A nanobody against a Rhizobium aldolase

The surface covered by the binder was mostly helical, a patch of aromatic and aliphatic side chains bordered by polar and charged ones. It belonged to an aldolase from an unclassified Rhizobium, and the sequence used may be one domain of that protein. The binder was a nanobody of 116 residues. Structures and outcomes alike came from computation, with nothing measured in the laboratory.

Target sequence: MKNESGAETSEPFDSSPLNEIRARRNRLAGYWAGQKLNLSGDDLSAYVEDVHRSDFEIAGDADIIAKLIHDLEAKGITVSEEEMRKLLKSFHRQSLLDSHSTD

Starting nanobody: EVQLVESGGGLVQAGGSLRLFCAASGFTISNRAMAWLRQAPGKRREWVALIFIGVSPNYADSVKDRFTISRDNAKNTVSLQMNSLKPEDTAIYFCARISLRGDILWGQGTQVTVSS

The two are predicted to dock like this:
């Protein structure tokens, strides 16, 4: 509910809203990149999860950015690190808005 | 209940245009990632267009520059303007809400048939 997804604290680092917001951001980026890679169905779903999992490996955004840029380059699509950081910032903002859209 | 309902499909001659509409009920689309997909007979369902917040929409290469996805928050609808239609655009078109937890909400689809 609004308490659990958007803002709620519980004991609380395990299920924190910040972890959900970051996971949503990562999945938005995965859908964005996955469509540019022409993935569909289960392949797209698997790719979205791979993108999220790449964020797990080190602190900050370096690993997810490197993965997205590398995967897109393999299809001849060039996105600079600066552009990718702007995209992630926009997806973060959308993730925050989604967490408040519990009508 | 939460649902998506597509409309605007039909028969059109090659080179023509159609506009599809997706009406959302039970939730508001204003902060959601939304999409159009299509499935031609005997083929896998493919992503046609995705619309985000604050980021330019994505399009499949096969429809780029011919199709435009847009949202109308006042009417709670997503639409797909389809120009320069080709017979290979013939498919059932589905509206989707992209679930950020792995599930995707689908509509029932609307048939688009492009004759030569």
């Amino acid at each position: 509910m609004k308490n659990e997804s958007g803002a709620e604290t519980s004991e609380p680092f395990d299920s924190s809203p910040l972890n959900e917001i970051r996971a949503r951001r990562n999945r938005l980026a995965g859908y964005w990149a996955g469509q540019k890679l022409n993935l569909s169905g289960d392949d797209l779903s698997a790719y979205v999860e791979d993108v999220h999992r790449s964020d797990f490996e080190i602190a900050g955004d370096a690993d997810i950015i490197a993965k997205l840029i590398h995967d897109l380059e393999a299809k001849g699509i060039t996105v600079s690190e600066e552009e990718m950081r702007k995209l992630l910032k926009s997806f973060h903002r959308q993730s925050l808005l989604d967490s408040h859209s519990t009508d | 209940e939460v649902q998506l309902v597509e409309s605007g499909g039909g028969l059109v001659q090659a080179g023509g245009s159609l506009r599809l509409f997706c009406a959302a009920s039970g939730f508001t689309i204003s902060n959601r990632a939304m999409a159009w997909l299509r499935q031609a007979p005997g083929k896998r369902r493919e992503w046609v267009a995705l619309i985000f917040i604050g980021v330019s929409p994505n399009y499949a290469d096969s429809v780029k520059d011919r199709f435009t996805i847009s949202r109308d928050n006042a009417k709670n609808t997503v639409s797909l303007q389809m120009n320069s239609l080709k017979p290979e655009d013939t498919a059932i078109y589905f509206c989707a809400r992209i679930s950020l937890r792995g599930d995707i909400l689908w509509g029932q689809g609307t048939q688009v048939t492009v004759s030569s």

Residues are numbered sequentially along each chain, without an antibody numbering scheme. Every replacement was made in the binder, and each variant was built on and compared with the reference, meaning the best design so far. At the outset this was the starting nanobody.

The first variant carried Ala33Leu in CDR1, where the alanine only grazed target Leu28 and Gln94. Predicted binding was much weaker, and the complex could not be modelled with confidence. Leucine adds bulk and may have needed adjustments that these particular surroundings did not allow, but no reliable contacts were available to show it.

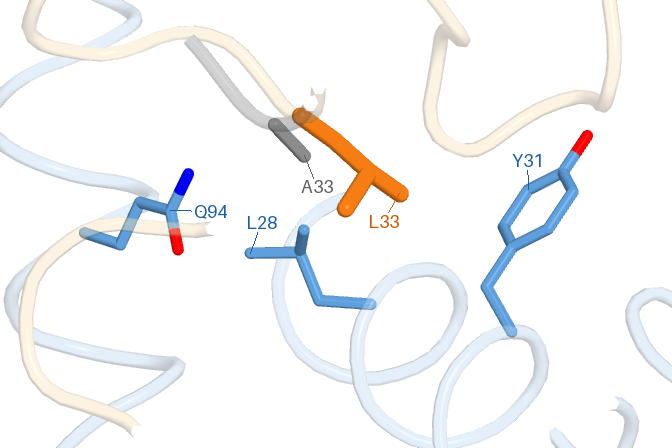
Ala33Leu, laid onto the reference pose, is shown by target Leu28, Tyr31 and Gln94, with the old side chain gray, the new one orange and the target's residues blue. Throughout, dashed lines are the polar contacts of just the one model drawn; the description keeps to bonds found in a majority of the models.

Ala33Leu + Ile53Phe + Leu100Phe touched all three CDRs. Besides the light contacts of Ala33, binder Ile53 lay against target Gln94 and hydrogen-bonded to it through the backbone. Binder Leu100 rested on target Arg24, Leu28 and Asp98, with a backbone hydrogen bond to Arg27. Computed binding went down sharply, leaving no trustworthy pose. Since Ala33Leu had done as much alone, the result said little about either phenylalanine.

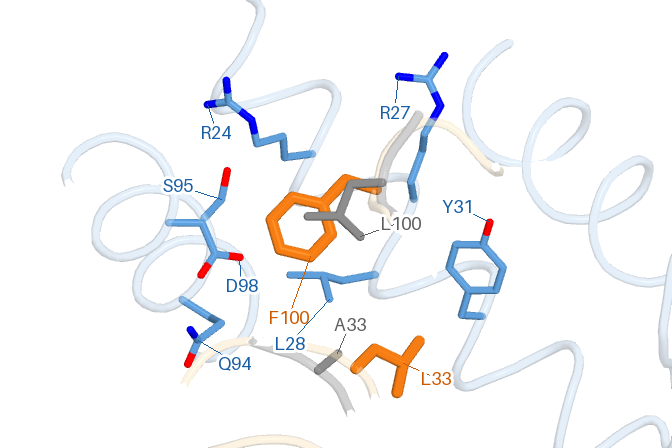
Leu100Phe and Ala33Leu are shown with target residues including Arg24, Arg27, Leu28, Tyr31 and Gln94.

In Phe52Tyr + Ile104Tyr, the CDR2 phenylalanine had been nestled among target Leu28, Trp32 and Phe91, while the CDR3 isoleucine only brushed target Tyr31. The pair made predicted binding far weaker and the binder's placement uncertain. Position 52 was the likelier cause, given its more extensive contacts, though this variant could not separate the two.

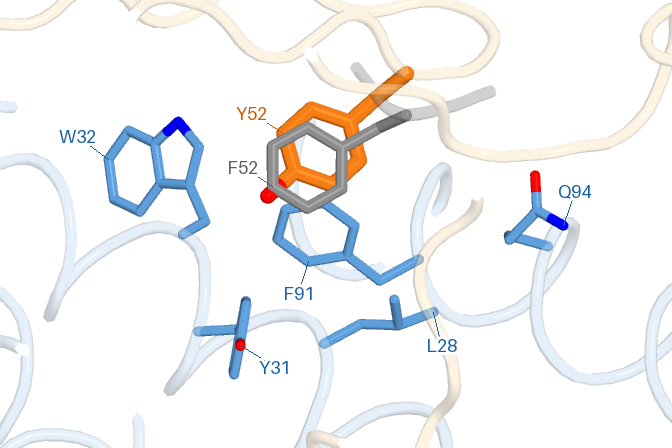
Phe52Tyr is shown among target Leu28, Tyr31, Trp32, Phe91 and Gln94.

Phe27Trp + Leu50Asp altered a CDR1 residue that scarcely reached target Asp103 and a CDR2 residue that leaned on target Tyr31 and Gln35. Computed binding fell steeply, and no dependable complex emerged. A carboxylate pays heavily for losing its water against an aromatic ring, so the aspartate was a plausible culprit, although the tryptophan may have contributed.

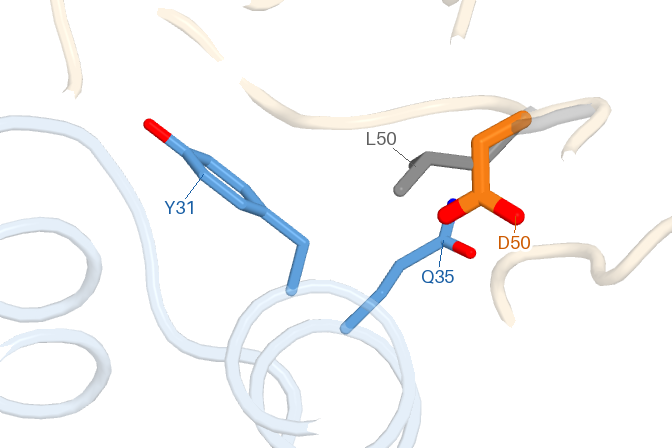
Leu50Asp, laid onto the reference pose, is shown beside target Tyr31 and Gln35.

Phe52Tyr was then made alone, at the ring enclosed by target Leu28, Trp32 and Phe91. Predicted binding was again much weaker, with the pose in doubt. Tyrosine differs from phenylalanine by just a hydroxyl group, which probably found neither room nor a hydrogen-bonding partner in this nonpolar pocket. This replacement was enough to account for the earlier result with Ile104Tyr.

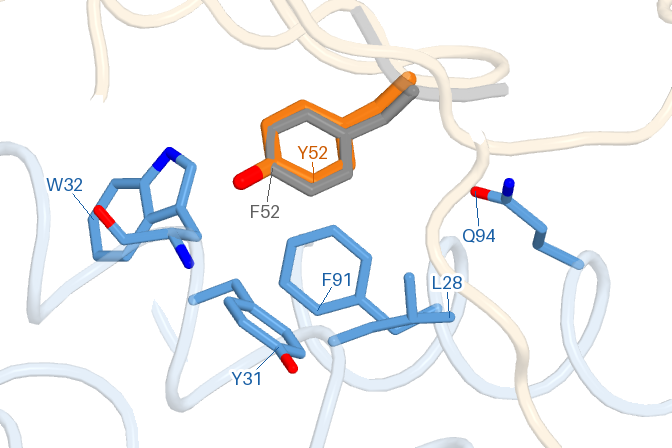
The single replacement Phe52Tyr is shown with target Leu28, Tyr31, Trp32, Phe91 and Gln94.

Ile98Val shortened a CDR3 side chain that lay on target Tyr31. Computed binding stayed about level, and the reference was retained. Valine still reached the tyrosine, suggesting that the extra carbon of isoleucine added little.

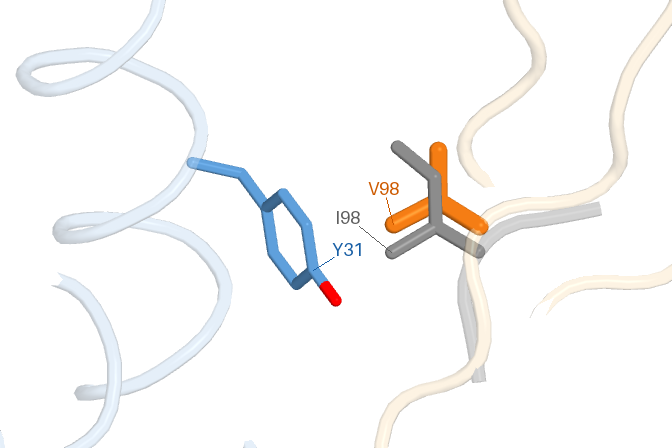
Ile98Val is shown next to target Tyr31.

Ala33Val + Leu50Met replaced the alanine near target Leu28 and Gln94 and the leucine against target Tyr31 and Gln35. Predicted binding was weaker. Both new residues kept the contacts of the old ones, and binder Arg32 gained a hydrogen bond to target Ser101, but binder Trp47 lost its packing against target Tyr31. Flexible methionine may have supported this aromatic contact less well than a branched side chain, though the effect of the valine was not separated out.

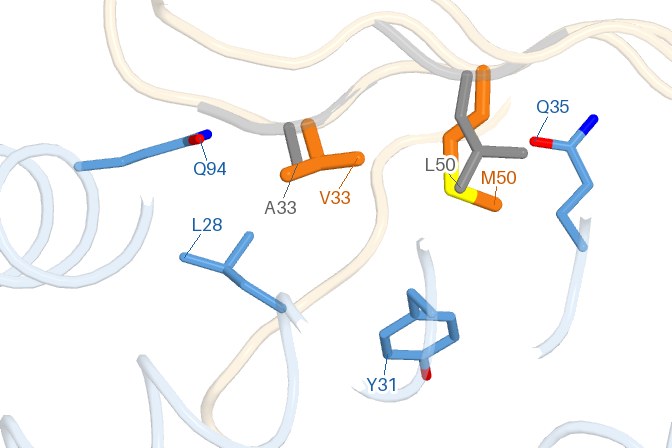
Leu50Met and Ala33Val are shown with target Leu28, Tyr31, Gln35 and Gln94.

Ile53Phe was next tested by itself, at the CDR2 residue that met target Gln94 through both packing and a backbone hydrogen bond. Computed binding dropped a long way, and the model gave no reliable arrangement. A rigid ring may have been too large to let the binder's backbone stay close to that glutamine.

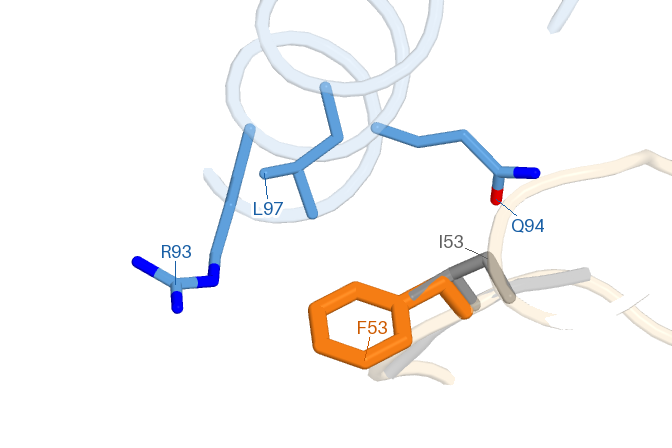
Ile53Phe is shown near target Arg93, Gln94 and Leu97.

Asn31Lys + Gly54Gln + Leu100Lys put a long polar side chain in each CDR. Binder Asn31 had rested on target Leu97, Gly54 had skimmed target Ser90, and Leu100 had contacted target Arg24, Arg27, Leu28 and Asp98. Predicted binding was far weaker, without a credible pose. Lysine at 100 would have brought positive charge toward the target's arginines while giving up a hydrophobic contact, but any of the three replacements could have been responsible.

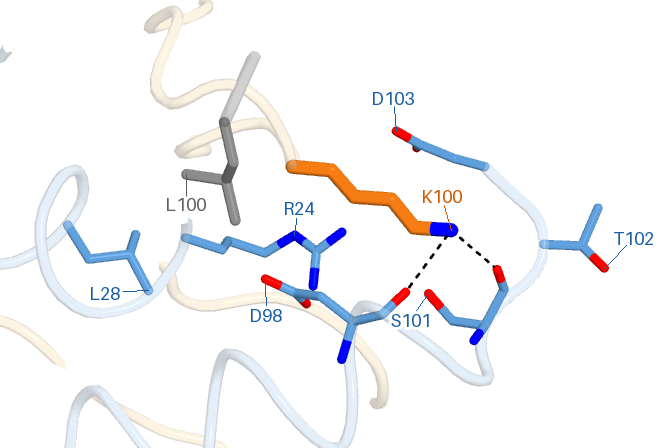
Leu100Lys is shown with target residues including Arg24, Leu28 and Asp98.

Phe52Val put a small branched residue in place of the ring that contacted target Leu28, Trp32 and Phe91. Down went computed binding, by a wide margin, and the docking became uncertain. Valine presumably left the pocket underfilled. Taken with the tyrosine result, this suggested a need for both the size and the nonpolar character of phenylalanine.

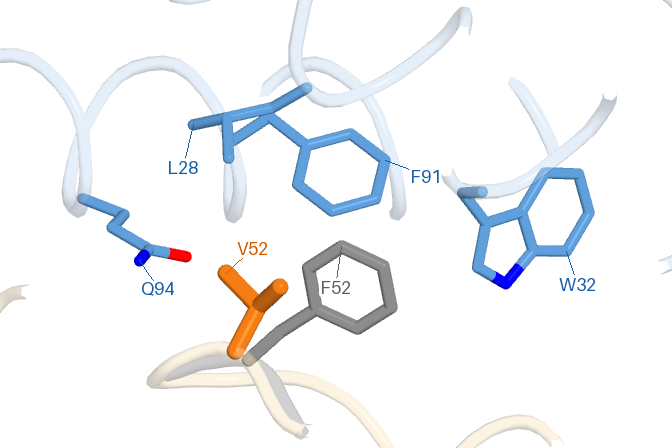
Phe52Val, laid onto the reference pose, is shown among target Leu28, Trp32, Phe91 and Gln94.

Arg101Ile removed a CDR3 charge that formed a salt bridge with target Glu20 but also sat close to target Arg24. Predicted binding was essentially unchanged, so the arginine stayed. Isoleucine made no lasting contact with the target. Losing an attraction and a repulsion together may have roughly cancelled out.

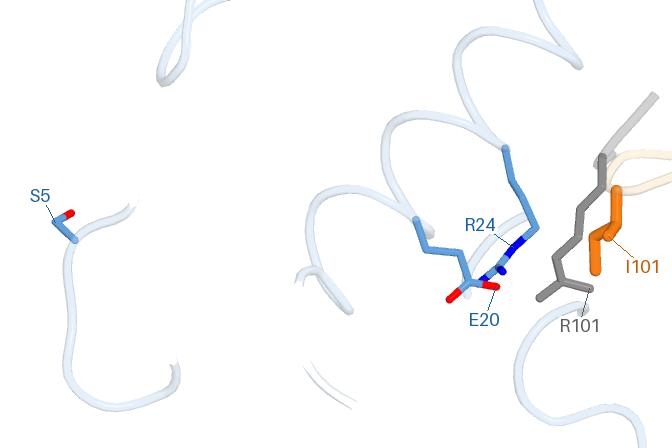
Arg101Ile is shown with target Ser5, Glu20 and Arg24.

Arg32Tyr changed a CDR1 residue in only glancing contact with target Gln94, Asp98 and Ser101. Computed binding went down markedly, and the binder could not be placed reliably. Such light contacts did not explain so large a loss, although a positive, flexible side chain may suit this polar, acidic edge better than a ring.

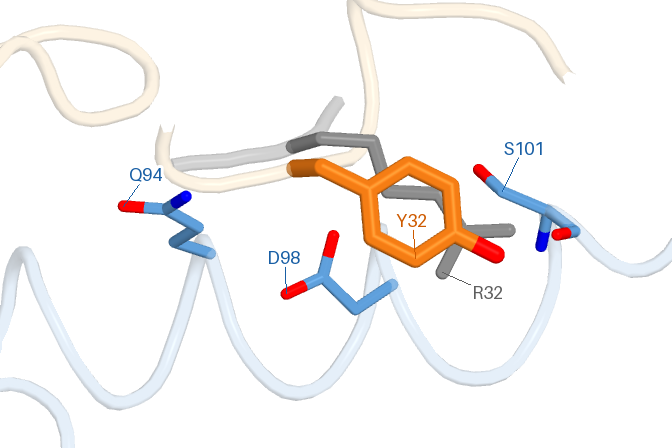
Arg32Tyr, laid onto the reference pose, is shown by target Gln94, Asp98 and Ser101.

Ile53Val + Asn58Thr lay within CDR2. The isoleucine had contacted target Gln94, while the asparagine had touched target Trp32 and Lys36 and hydrogen-bonded to both the backbone and side chain of Trp32. Predicted binding was stronger, and this variant became the reference. Valine preserved the interactions with Gln94. Threonine gave up the hydrogen bonds but lay against target Trp32, Gln35 and Lys36. Binder Arg45 and Trp47 gained hydrogen bonds to the backbone of target Gly41, and binder Phe52 now reached target Tyr31. The two compact residues may have let the nanobody settle more closely, though neither could be credited alone.

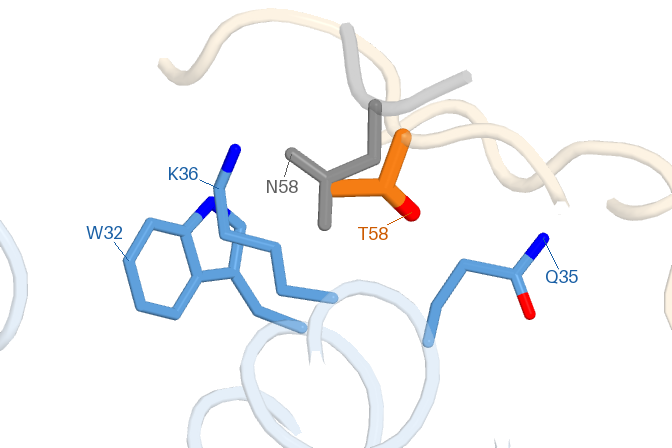
Asn58Thr is shown against target Trp32, Gln35 and Lys36.

Leu50Ile moved the branch point of the side chain facing target Tyr31 and Gln35. Computed binding went up, and the replacement joined Val53 and Thr58 in the reference. Isoleucine kept the same partners, and the differences appeared elsewhere. Binder Arg32 hydrogen-bonded to the backbone of target Thr102, binder Asp61 formed a salt bridge with target Lys75, and binder Arg44 paired with target Asp43, as it had at the start. Binder Leu100 lost its backbone hydrogen bond to target Arg27. The stiffer, beta-branched side chain perhaps seated the binder in a way that favored these outlying polar contacts.

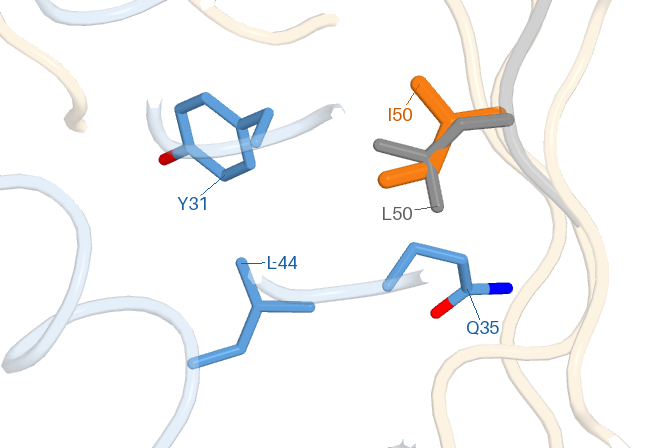
Leu50Ile is shown with target Tyr31, Gln35 and Leu44.

Ala33Leu + Tyr59Ile was built on this new reference, in which Ala33 still made only faint contact with target Leu28 and Gln94, and CDR2 Tyr59 hardly met target Gln35. Predicted binding was much weaker, with no pose that could be trusted. Either the leucine or the loss of the tyrosine could have mattered, and the contacts did not say which.

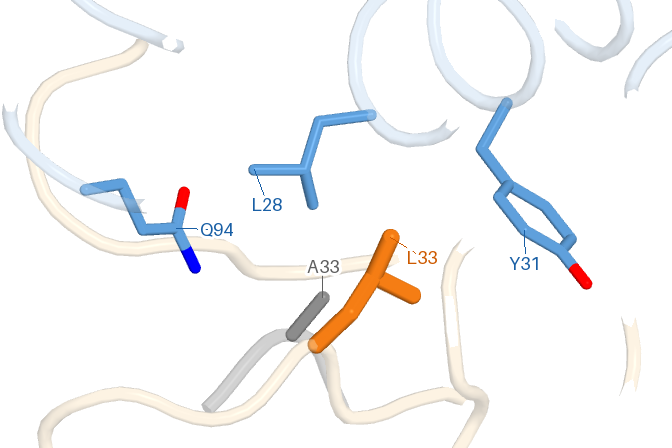
Ala33Leu, laid onto the reference pose, is shown by target Leu28, Tyr31 and Gln94.

Ala33Leu + Gly54Leu + Arg97Trp enlarged the same alanine and the glycine at the fringe of target Ser90, and replaced a CDR3 arginine that had no persistent target contact. Computed binding went up, and all three were carried forward. Binder Leu33 now pressed against target Leu28 and Tyr31, and Leu54 against target Ser90 and Arg93. Binder Leu100 regained its hydrogen bond to target Arg27 and added packing with Arg27 and Tyr31, while binder Arg32 lost its bond to target Thr102. Trp97 stayed clear of the target, so any effect it had was probably indirect. Leucine at 33 had accompanied large losses in every earlier variant containing it, so its fit apparently depended on the other replacements, though which ones remained unresolved.

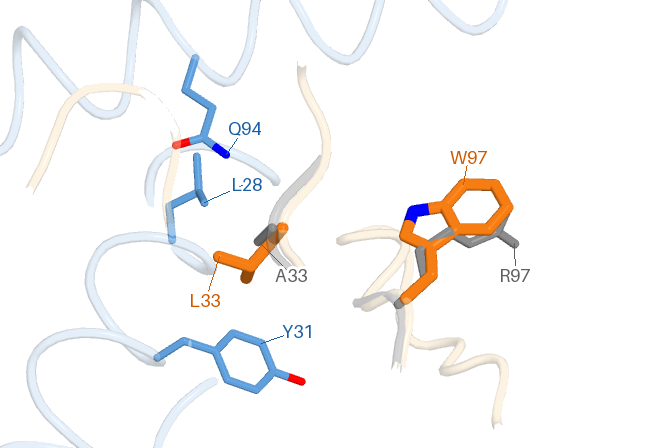
Ala33Leu and Arg97Trp are shown with target Leu28, Tyr31 and Gln94.

This design, Ala33Leu + Leu50Ile + Ile53Val + Gly54Leu + Asn58Thr + Arg97Trp, was the best overall. Its predicted binding was far stronger than that of the starting nanobody, and its interface was modelled with confidence.

Final nanobody: EVQLVESGGGLVQAGGSLRLFCAASGFTISNRLMAWLRQAPGKRREWVAIIFVLVSPTYADSVKDRFTISRDNAKNTVSLQMNSLKPEDTAIYFCAWISLRGDILWGQGTQVTVSS

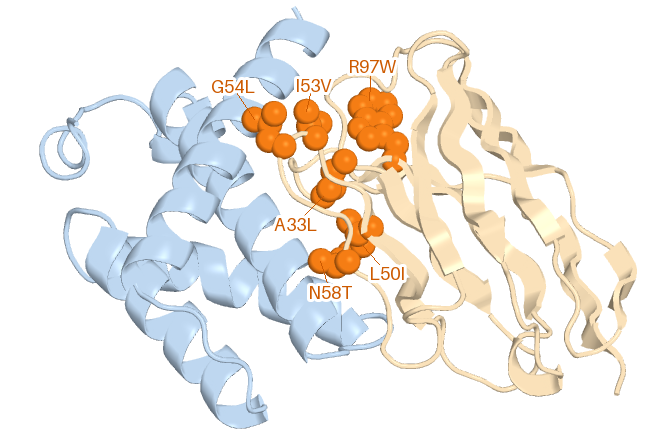
The whole final complex is shown with the target pale blue, the binder pale orange and the side chains that differ from the start as orange spheres.

The predictions favored a close nonpolar fit over target Leu28, Tyr31, Trp32 and Phe91. In the binder, that meant phenylalanine at 52, isoleucine at 50, and either isoleucine or valine at 98, with Trp47, Val55 and Leu100 retained around them. Compact Val53 and Thr58 were favored as a pair, and leucines at 33 and 54 were favored only together and alongside Trp97. Around this core, the final model paired binder Arg32, Arg44 and Asp61 with target Asp98, Asp43 and Lys75, respectively, whereas the charge at binder position 101 appeared dispensable.

The predictions argued against tyrosine or valine at binder position 52, an aromatic ring at 32 or 53, and leucine at 33 without supporting changes. Aspartate or methionine at 50 and lysine or phenylalanine at 100 also looked unpromising, but the evidence was weaker because each was tried only in combination.